User: What chemistry does an antibody face at this site on a winged helix-turn-helix domain-containing protein from Desulfobulbaceae?

The target is MKKLRSSCMVPPECCVVIEMEKGARLGFRKAVLLQEIEALGSVKQAARVSKIEHSHAQELIREMNRCFTKPLVSYPQVAAPDDHASLTPYGAQMVSTYWKQFEPIWLSILEERARHY

The starting Fv is VH: DVQLQESGPSLVKPSQTLSLTCSVTGDSNPYSARSWIRKFPGNRLEYMGYVDNPVGSRYNPSLKSRISITRDTSKNQYYLDLNSVTTEDTATYYCANSSFLYWGQGTLVTVSA VL: DIVLTQSPATLSVTPGNSVSLSCRASQSISSSLHWYQQKSHESPRLLIKATSTLESGIPSRFSGSGSGTDFTLSINSVETEDFGMYFCQQKDDVNRTFGGGTKLEIK

Modelled complex:
């Protein structure tokens, strides 16, 4: 979140939602969560840096793993999955695809908002 | 296989900006998270931070306003900028992937008048 | 910051003998402790992840144990290629920290 005064508006980056497969979509918040899981190796840490509750992050992951044709997040240790989480190769591909499509859409949103002020 | 290689000047004067490049080959994902780590004389290792997407980087709090880690996805390159260096910033600088399985060879940067 | 204290600073051993290297954390880090080897003029090499999981390609004479604040890297029957520096790292906190290292040298 940029250091703007609160205005009840959704941050502009949260407006970028991309259908990656039929019936399966990624928005900015989910893409950041997945990226941070790859960067940090931990759902708990990824949730913390993404400023969402740990339980909410776990639910988002379960939702994504159900909705996509292949799981996006892998838990190699069942007893403590959030401590040793990583992206599957498919999950990494989805995140990379999201960012490639995100950039031109994001720049267009920024230009449009700049015109209003 | 993934290969990382650091490049940049080996000598920087105090108060200047230390700027390094990490070039990555063998990885088709230009958005993969990448870290910078440095090793001081005396073998102390310090994690400096990482970059993981086009809108974000995270830094060691001890380096906060002095450090910038950025990327150029078209070149599959990652950059470290460390401002206002002193002789205490003399170290071997490494880039690494997020799991710390792949490291560059390291580049020694000496900060000296 | 989470401080990792490695001991001893230097460990002299005759090849063929077994050794243990200690890493102690200033607070509980659960099992999020990782071990690296660094030989002269080389980059760090990941040996053990998450306390006890051996990285692919690492000889089975290396093993890790511990939990919470006290962790151990064990090398059974040290070989001449094992001499060098050993570092522990915690990844329980986003701000990763490393121990000060143990130098393993020939006796």
């Amino acid at each position: 979140m940029k250091k703007l005064r609160s205005s009840c508006m959704v941050p502009p980056e949260c407006c970028v939602v991309i259908e990656m497969e039929k019936g399966a979509r990624l928005g900015f918040r989910k893409a950041v969560l997945l990226q941070e899981i790859e960067a940090l190796g931990s759902v708990k840490q990824a949730a913390r840096v993404s400023k969402i509750e740990h339980s909410h992050a776990q639910e988002l992951i379960r939702e994504m793993n159900r909705c996509f044709t292949k799981p996006l997040v892998s838990y190699p240790q069942v007893a403590a999955p959030d401590d040793h989480a990583s992206l599957t190769p498919y999950g990494a591909q989805m995140v990379s695809t999201y960012w490639k499509q995100f950039e031109p859409i994001w720049l267009s949103i920024l230009e449009e908002r700049a015109r209003h002020y | 296989d993934v290969q990382l290689q650091e490049s940049g000047p080996s000598l920087v004067k105090p108060s200047q900006t230390l700027s390094l490049t990490c070039s990555v080959t063998g990885d088709s994902n230009p958005y993969s998270a990448r870290s910078w780590i440095r090793k001081f004389p005396g073998n102390r290792l310090e994690y400096m931070g990482y970059v993981d997407n086009p809108v974000g980087s995270r830094y060691n709090p001890s380096l906060k306003s002095r450090i910038s880690i950025t990327r150029d996805t078209s070149k599959n390159q990652y950059y470290l900028d460390l401002n206002s260096v002193t002789t205490e910033d003399t170290a071997t600088y490494y880039c690494a992937n997020s799991s710390f399985l792949y490291w560059g060879q390291g580049t020694l940067v000496t900060v000296s008048a | 910051d989470i401080v990792l204290t490695q001991s001893p600073a230097t460990l002299s051993v005759t090849p063929g003998n077994s050794v243990s290297l200690s890493c102690r954390a200033s607070q509980s880090i659960s099992s999020s402790l990782h071990w690296y080897q660094q030989k002269s003029h080389e980059s760090p090499r990941l040996l053990i992840k998450a306390t006890s999981t051996l990285e692919s390609g690492i000889p089975s004479r290396f093993s890790g144990s511990g939990s919470g604040t006290d962790f151990t890297l064990s090398i059974n029957s040290v070989e001449t290629e094992d001499f060098g520096m050993y570092f522990c790292q915690q990844k329980d906190d986003v701000n990763r920290t490393f121990g000060g290292g143990t130098k393993l040298e020939i006796k």

Advisor: The site is largely helical and mixes aromatic and aliphatic side chains with acids and amides, so a binder must cover greasy surface without stranding polar groups. Every structure and outcome here is a prediction, with no measured affinity behind it.

H: and L: mark the binder's heavy and light chains, each numbered sequentially, and unprefixed residues are the target's. Each mutant is compared with the parent, the best design so far.

User: What happens with H:Y31L and H:Y50V?

Advisor: The mutant ranks far lower. In the parent, H:Y31 lies against S96, W99 and K100, while H:Y50 covers A39 and L40 and hydrogen-bonds to E36. Smaller aliphatic groups probably cannot replace both rings, though the mutant has no reliable pose to inspect.

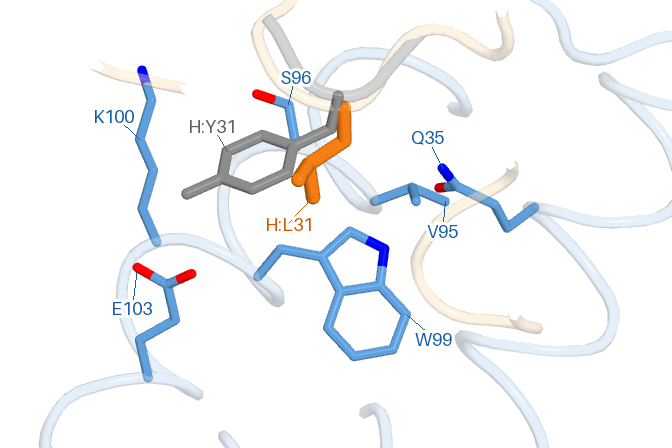
H:Y31L overlaid on the parent's pose near S96, W99 and K100, with the old side chain gray, the new orange and target residues blue. Each close-up shows one of several predicted models, with close polar atoms joined by dashes; a bond that most other predictions lack is treated as absent in the text.

User: And H:P54D with L:S31N and L:K91H?

Advisor: These are predicted to weaken binding greatly. H:P54 rests on W99, L:S31 grazes H84, and the L:K91 backbone bonds to Q45. A carboxylate may suit the tryptophan face poorly, but with no dependable pose, the cause stays open.

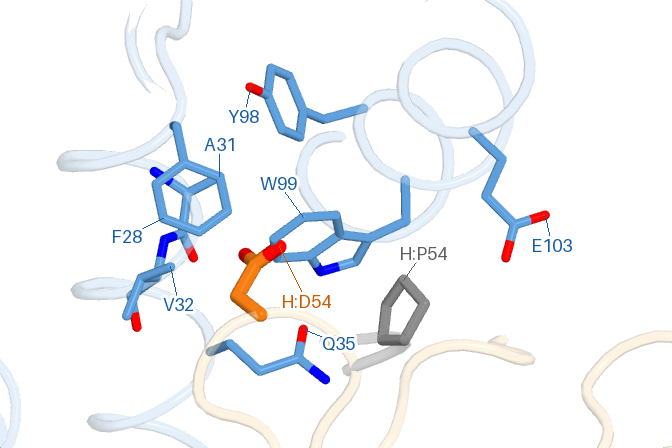
H:P54D overlaid on the parent's pose near F28, W99 and E103.

User: How about H:Y31R and L:S31N?

Advisor: This pair ranks lower. The arginine keeps W99 and K100 and forms a salt bridge with E103, while L:N31 hydrogen-bonds to H84. However, the tyrosine's S96 contact and backbone bond to Q35 disappear, and the new polar links apparently do not compensate.

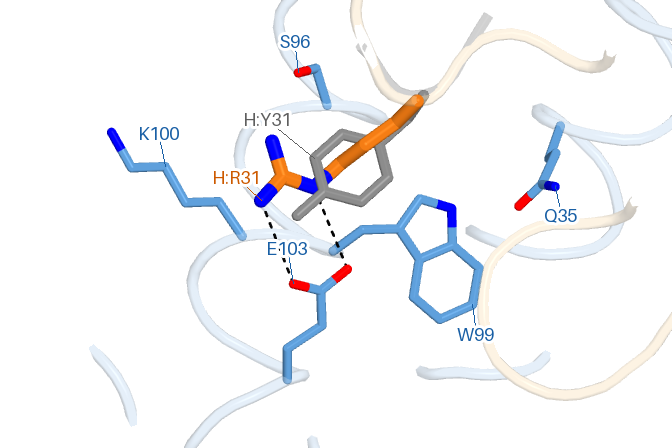
H:Y31R beside Q35, W99, K100 and E103.

User: What do H:Y31Q, H:Y50L and H:S98M do?

Advisor: They rank far lower, and no trustworthy pose emerges. Both tyrosine rings are gone, and a long methionine replaces the serine that bonds to the E38 backbone beside A39. Lost packing or crowding could be responsible.

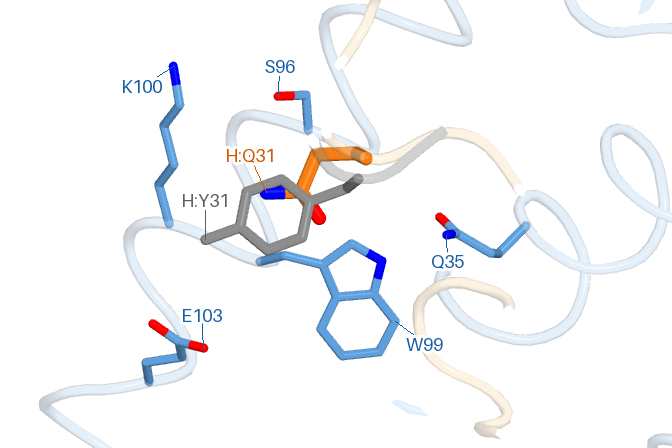
H:Y31Q overlaid on the parent's pose near Q35, W99 and K100.

User: What about H:Y50F with H:V55P?

Advisor: Predicted binding is much weaker, and the placement is uncertain. Phenylalanine lacks the hydroxyl that bonds to E36, and proline may distort the loop where H:V55 meets F28. The two effects cannot be separated.

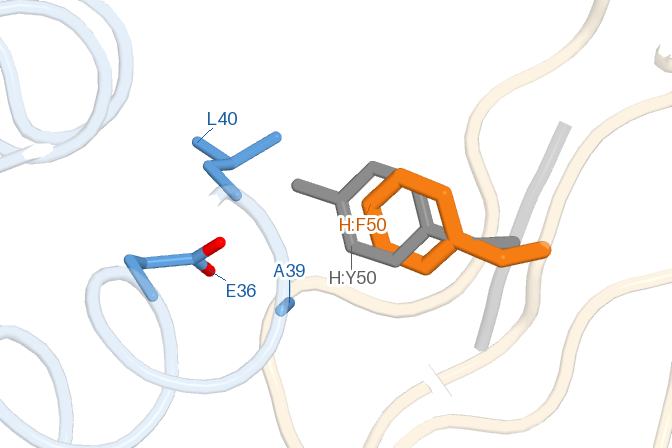
H:Y50F beside E36, A39 and L40.

User: And H:Y50G with H:V55I?

Advisor: The mutant ranks lower. Isoleucine extends beyond F28 to E13, F102 and W106, but glycine gives up the tyrosine's hold on E36, A39 and L40. The pose shifts and H:Y31 loses its bond to Q35, suggesting that the extra packing cannot replace a central anchor.

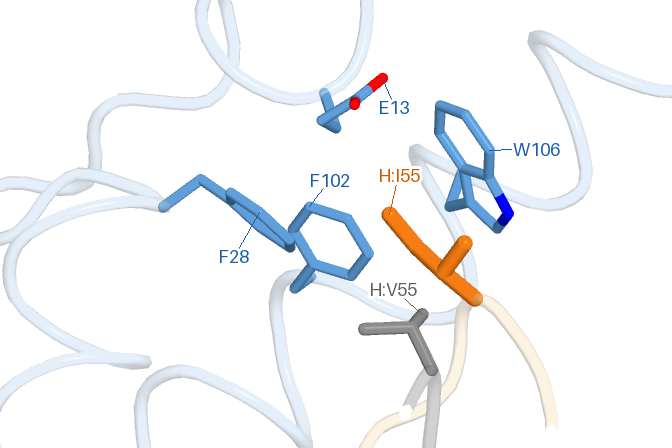
H:V55I among E13, F28, F102 and W106.

User: How do H:V55L and L:D93E fare?

Advisor: They rank higher, and this mutant becomes the parent. Leucine still packs against F28, while L:E93 loses the aspartate's salt bridge to R48 and only brushes Q45. A larger hydrophobe may suit the aromatic surface, but the contacts do not clearly explain the gain.

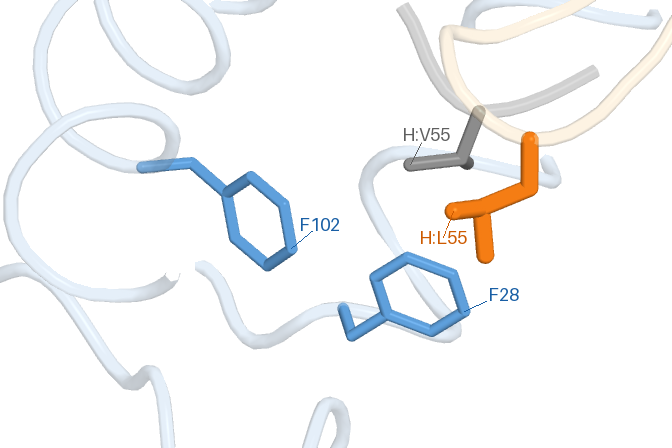
H:V55L beside F28 and F102.

User: What about H:D52L and H:G56N?

Advisor: The pair is predicted to strengthen binding and is carried forward. H:D52 sits near the like charge of E36, whereas leucine packs against Q35 and E36 and keeps the backbone bond to Q35. H:N56 lightly touches F28 and V32, and H:N53 gains a bond to Q35, although bonds to S96 and E38 lapse elsewhere. Relief of repulsion plausibly contributes.

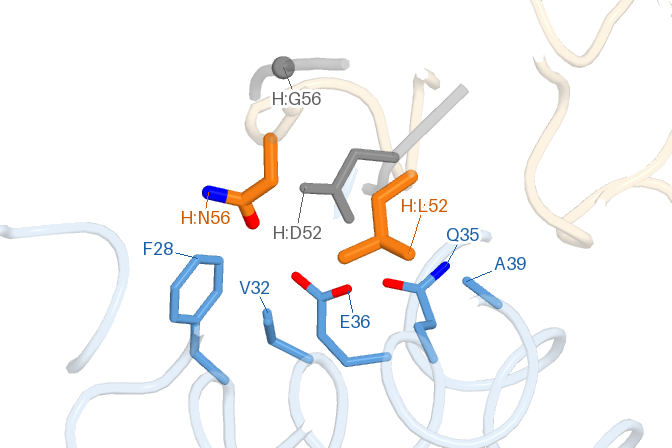
H:D52L and H:G56N near F28, V32, Q35 and E36.

User: And H:L55F with L:D92Q?

Advisor: The ranking is essentially unchanged, so the parent stays. Its leucine now touches E13, F28, F102 and W106, and phenylalanine keeps those aromatics while trading E13 for W99. L:92 bonds to Q45 through its backbone either way, which probably explains its tolerance.

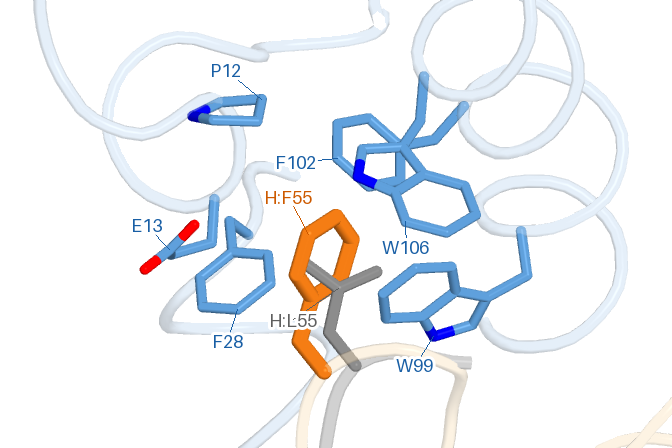
H:L55F among F28, W99, F102 and W106.

User: What comes of H:Y31F, H:L52D and H:N53T?

Advisor: They rank about level with the parent. H:F31 keeps W99, K100 and the backbone bond to Q35, so the hydroxyl looks dispensable. H:T53 trades a bond to Q35 for packing on V32 and Q35, alongside W99. Aspartate again sits near E36, but bonds to S96 and E38 return elsewhere, perhaps offsetting the repulsion.

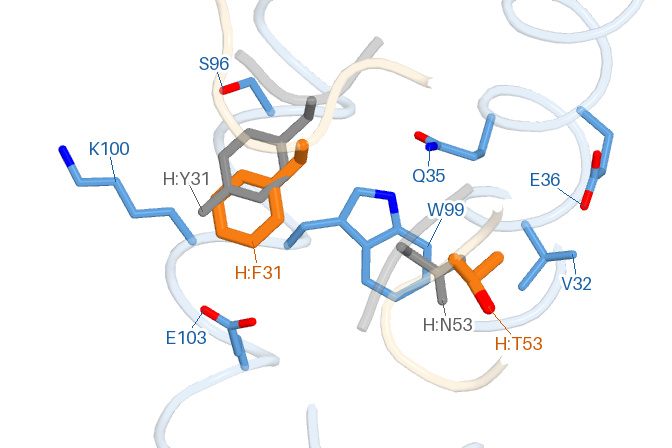
H:Y31F and H:N53T near V32, Q35, W99 and K100.

User: How about H:R58W and H:S98Y?

Advisor: Predicted binding hardly changes. Tryptophan gives up the arginine's salt bridge with E36 and its bond to the V49 backbone, merely grazing V49. H:Y98 adds packing on E38 to the serine's A39 contact, so gain and loss may cancel.

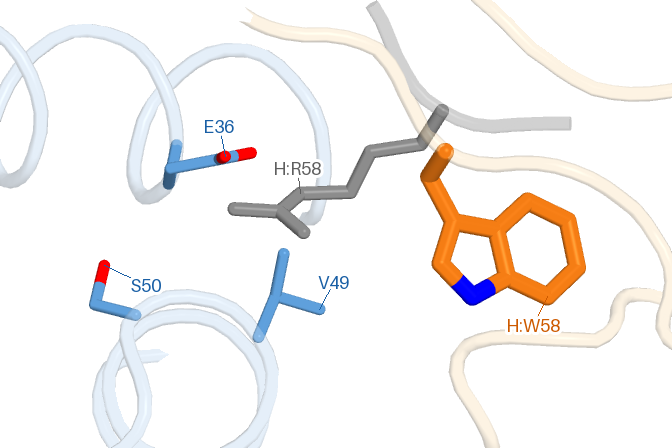
H:R58W beside E36, V49 and S50.

User: What do H:Y31W, H:A33P and H:S99R do?

Advisor: This mutant ranks higher and takes over as parent. H:S99 has no steady contact, but arginine forms a salt bridge with E38 and bonds to the E38 and A85 backbones. Proline extends the alanine's packing from A39 to E38. Tryptophan keeps S96, W99 and the backbone bond to Q35, while losing K100. Closer engagement of E38 is a likely benefit, though no swap is tested alone.

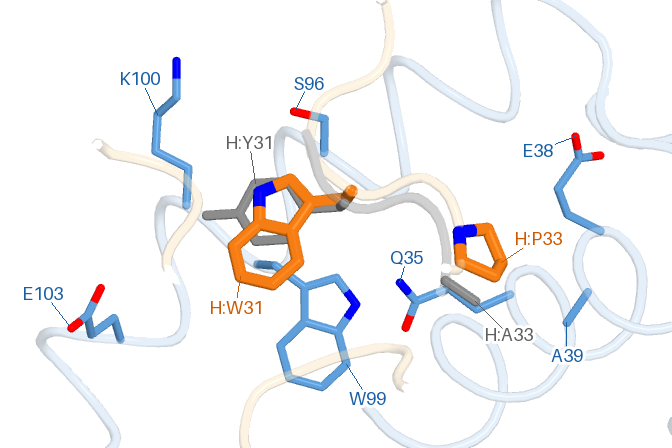
H:Y31W and H:A33P near Q35, E38, A39 and W99.

User: And H:R58M, H:R99Y and L:R96I?

Advisor: Together they are predicted to weaken binding. H:M58 packs on R5 and V49 without the E36 salt bridge. H:Y99 packs on E38 and S86 and bonds to the L87 backbone, but cannot pair charges. L:I96 loses the arginine's bonds to Q45 and the L40 backbone. The pose shifts, possibly because so much polar anchoring goes at once.

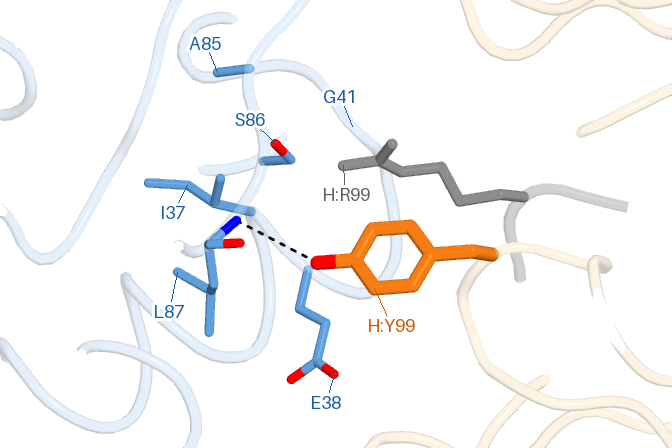
H:R99Y beside E38, A85, S86 and L87.

User: What about L:S30R and L:E55M?

Advisor: The mutant ranks alongside the parent. Neither original residue touches the target steadily, nor does the methionine. L:R30 gains a salt bridge with D83, which may be too exposed to water to add much.

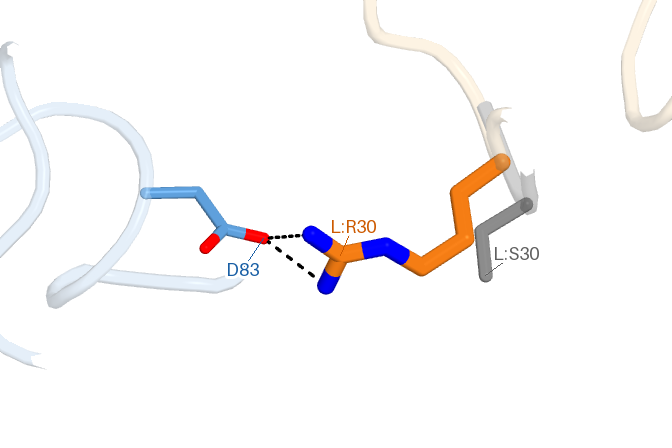
L:S30R beside D83.

User: How do H:N29V, H:N53Y and H:N56M fare?

Advisor: They rank lower. H:V29 leaves A92 and barely reaches S96, while H:M56 retains the V32 contact. H:Y53 stays on W99 but bonds to Q35 through its backbone, and H:W31 and H:L52 lose their backbone bonds to Q35. The bulkier residues may disturb the network around that glutamine.

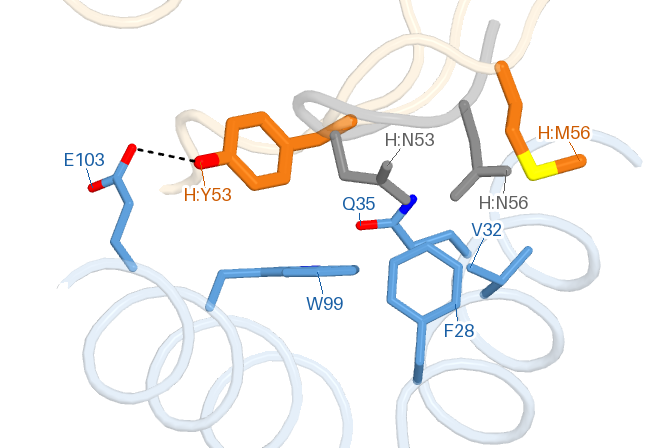
H:N53Y and H:N56M near V32, Q35 and W99.

User: And L:S32D with L:K91S?

Advisor: No real change in binding is predicted. L:D32 adds a hydrogen bond to H84 where serine has no stable partner, to little apparent effect. L:S91 preserves the backbone bond to Q45, so the lysine side chain seems unnecessary.

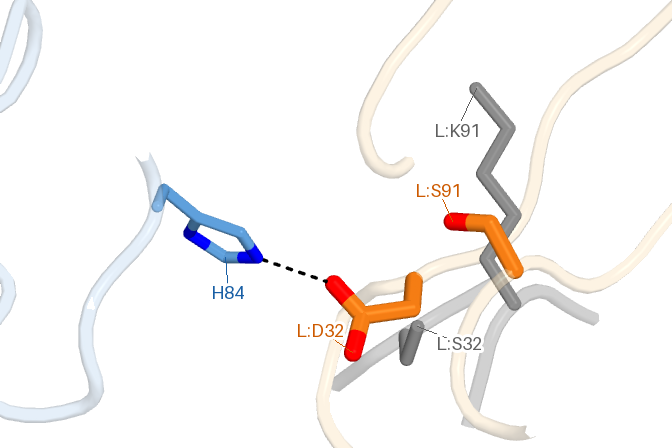
L:K91S and L:S32D with H84.

User: What happens with H:Y50T, H:S98V and L:V94F?

Advisor: The mutant ranks far lower. Threonine loses the tyrosine's contacts with E36, A39 and L40, and L:F94 loses the valine's with L40, Q45 and V49. H:V98 still touches A39 but no longer bonds to its backbone, and H:P33 leaves E38 and A39. Packing around A39 and L40 appears to unravel.

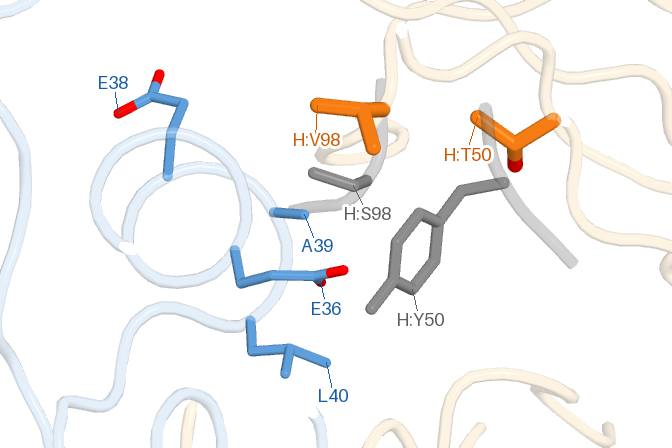
H:S98V and H:Y50T near E36, E38, A39 and L40.

User: How about H:Y50F with H:L55I?

Advisor: Binding is predicted to weaken. Isoleucine touches the same residues as leucine, and phenylalanine still covers A39 and L40, but the bond to E36 is gone. H:N53 also loses its bond to Q35, and H:N56 leaves V32. The missing hydroxyl is the likelier cause, although isoleucine's branching could contribute.

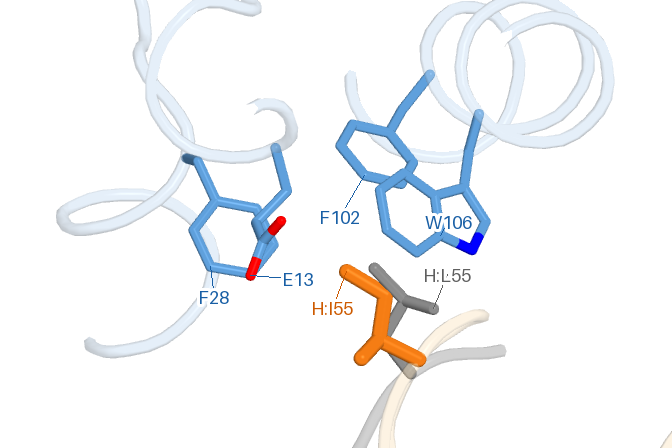
H:L55I among E13, F28, F102 and W106.

User: Which design is best overall?

Advisor: The one carrying H:Y31W, H:A33P, H:D52L, H:V55L, H:G56N, H:S99R and L:D93E. It ranks far higher than the start, with a confidently predicted interface.

Its sequence is VH: DVQLQESGPSLVKPSQTLSLTCSVTGDSNPWSPRSWIRKFPGNRLEYMGYVLNPLNSRYNPSLKSRISITRDTSKNQYYLDLNSVTTEDTATYYCANSRFLYWGQGTLVTVSA VL: DIVLTQSPATLSVTPGNSVSLSCRASQSISSSLHWYQQKSHESPRLLIKATSTLESGIPSRFSGSGSGTDFTLSINSVETEDFGMYFCQQKDEVNRTFGGGTKLEIK

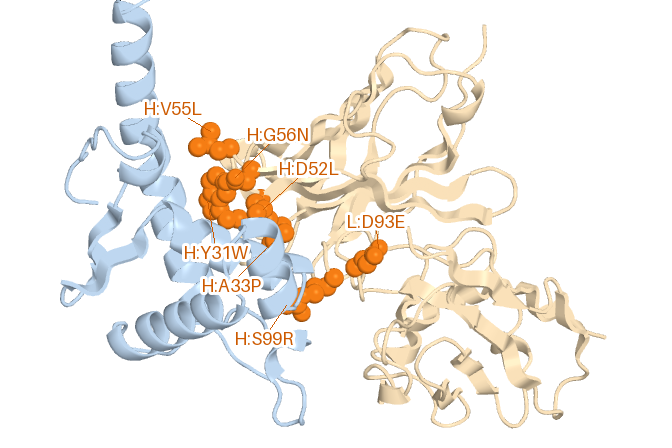
The final complex, with the target pale blue, the binder pale orange and side chains that differ from the start as orange spheres.

User: What does this target want from a binder?

Advisor: The predictions favor a firm grip on the helix running from Q35 to L40. Tyrosine at H:50 supplies a ring for A39 and L40 and a hydroxyl for E36. Every mutant replacing it ranks lower, though always with other swaps. Beside W99, they favor an aromatic at H:31 and proline at H:54, with leucine or phenylalanine at H:55 for F28, F102 and W106.

Around E38, the favored combination has proline at H:33 and arginine at H:99. Leucine at H:52 suits Q35 and E36, although aspartate can be accommodated, and asparagine or threonine fits H:53. On the light chain, L:V94 and L:R96 hold L40 and Q45, while L:91 and L:92 work through their backbones and tolerate some variation.

The predictions argue against shrinking the aromatic anchors, disturbing the bonds to Q35, or removing the interface arginines together. Extra polar contacts at D83 or H84 bring no evident gain.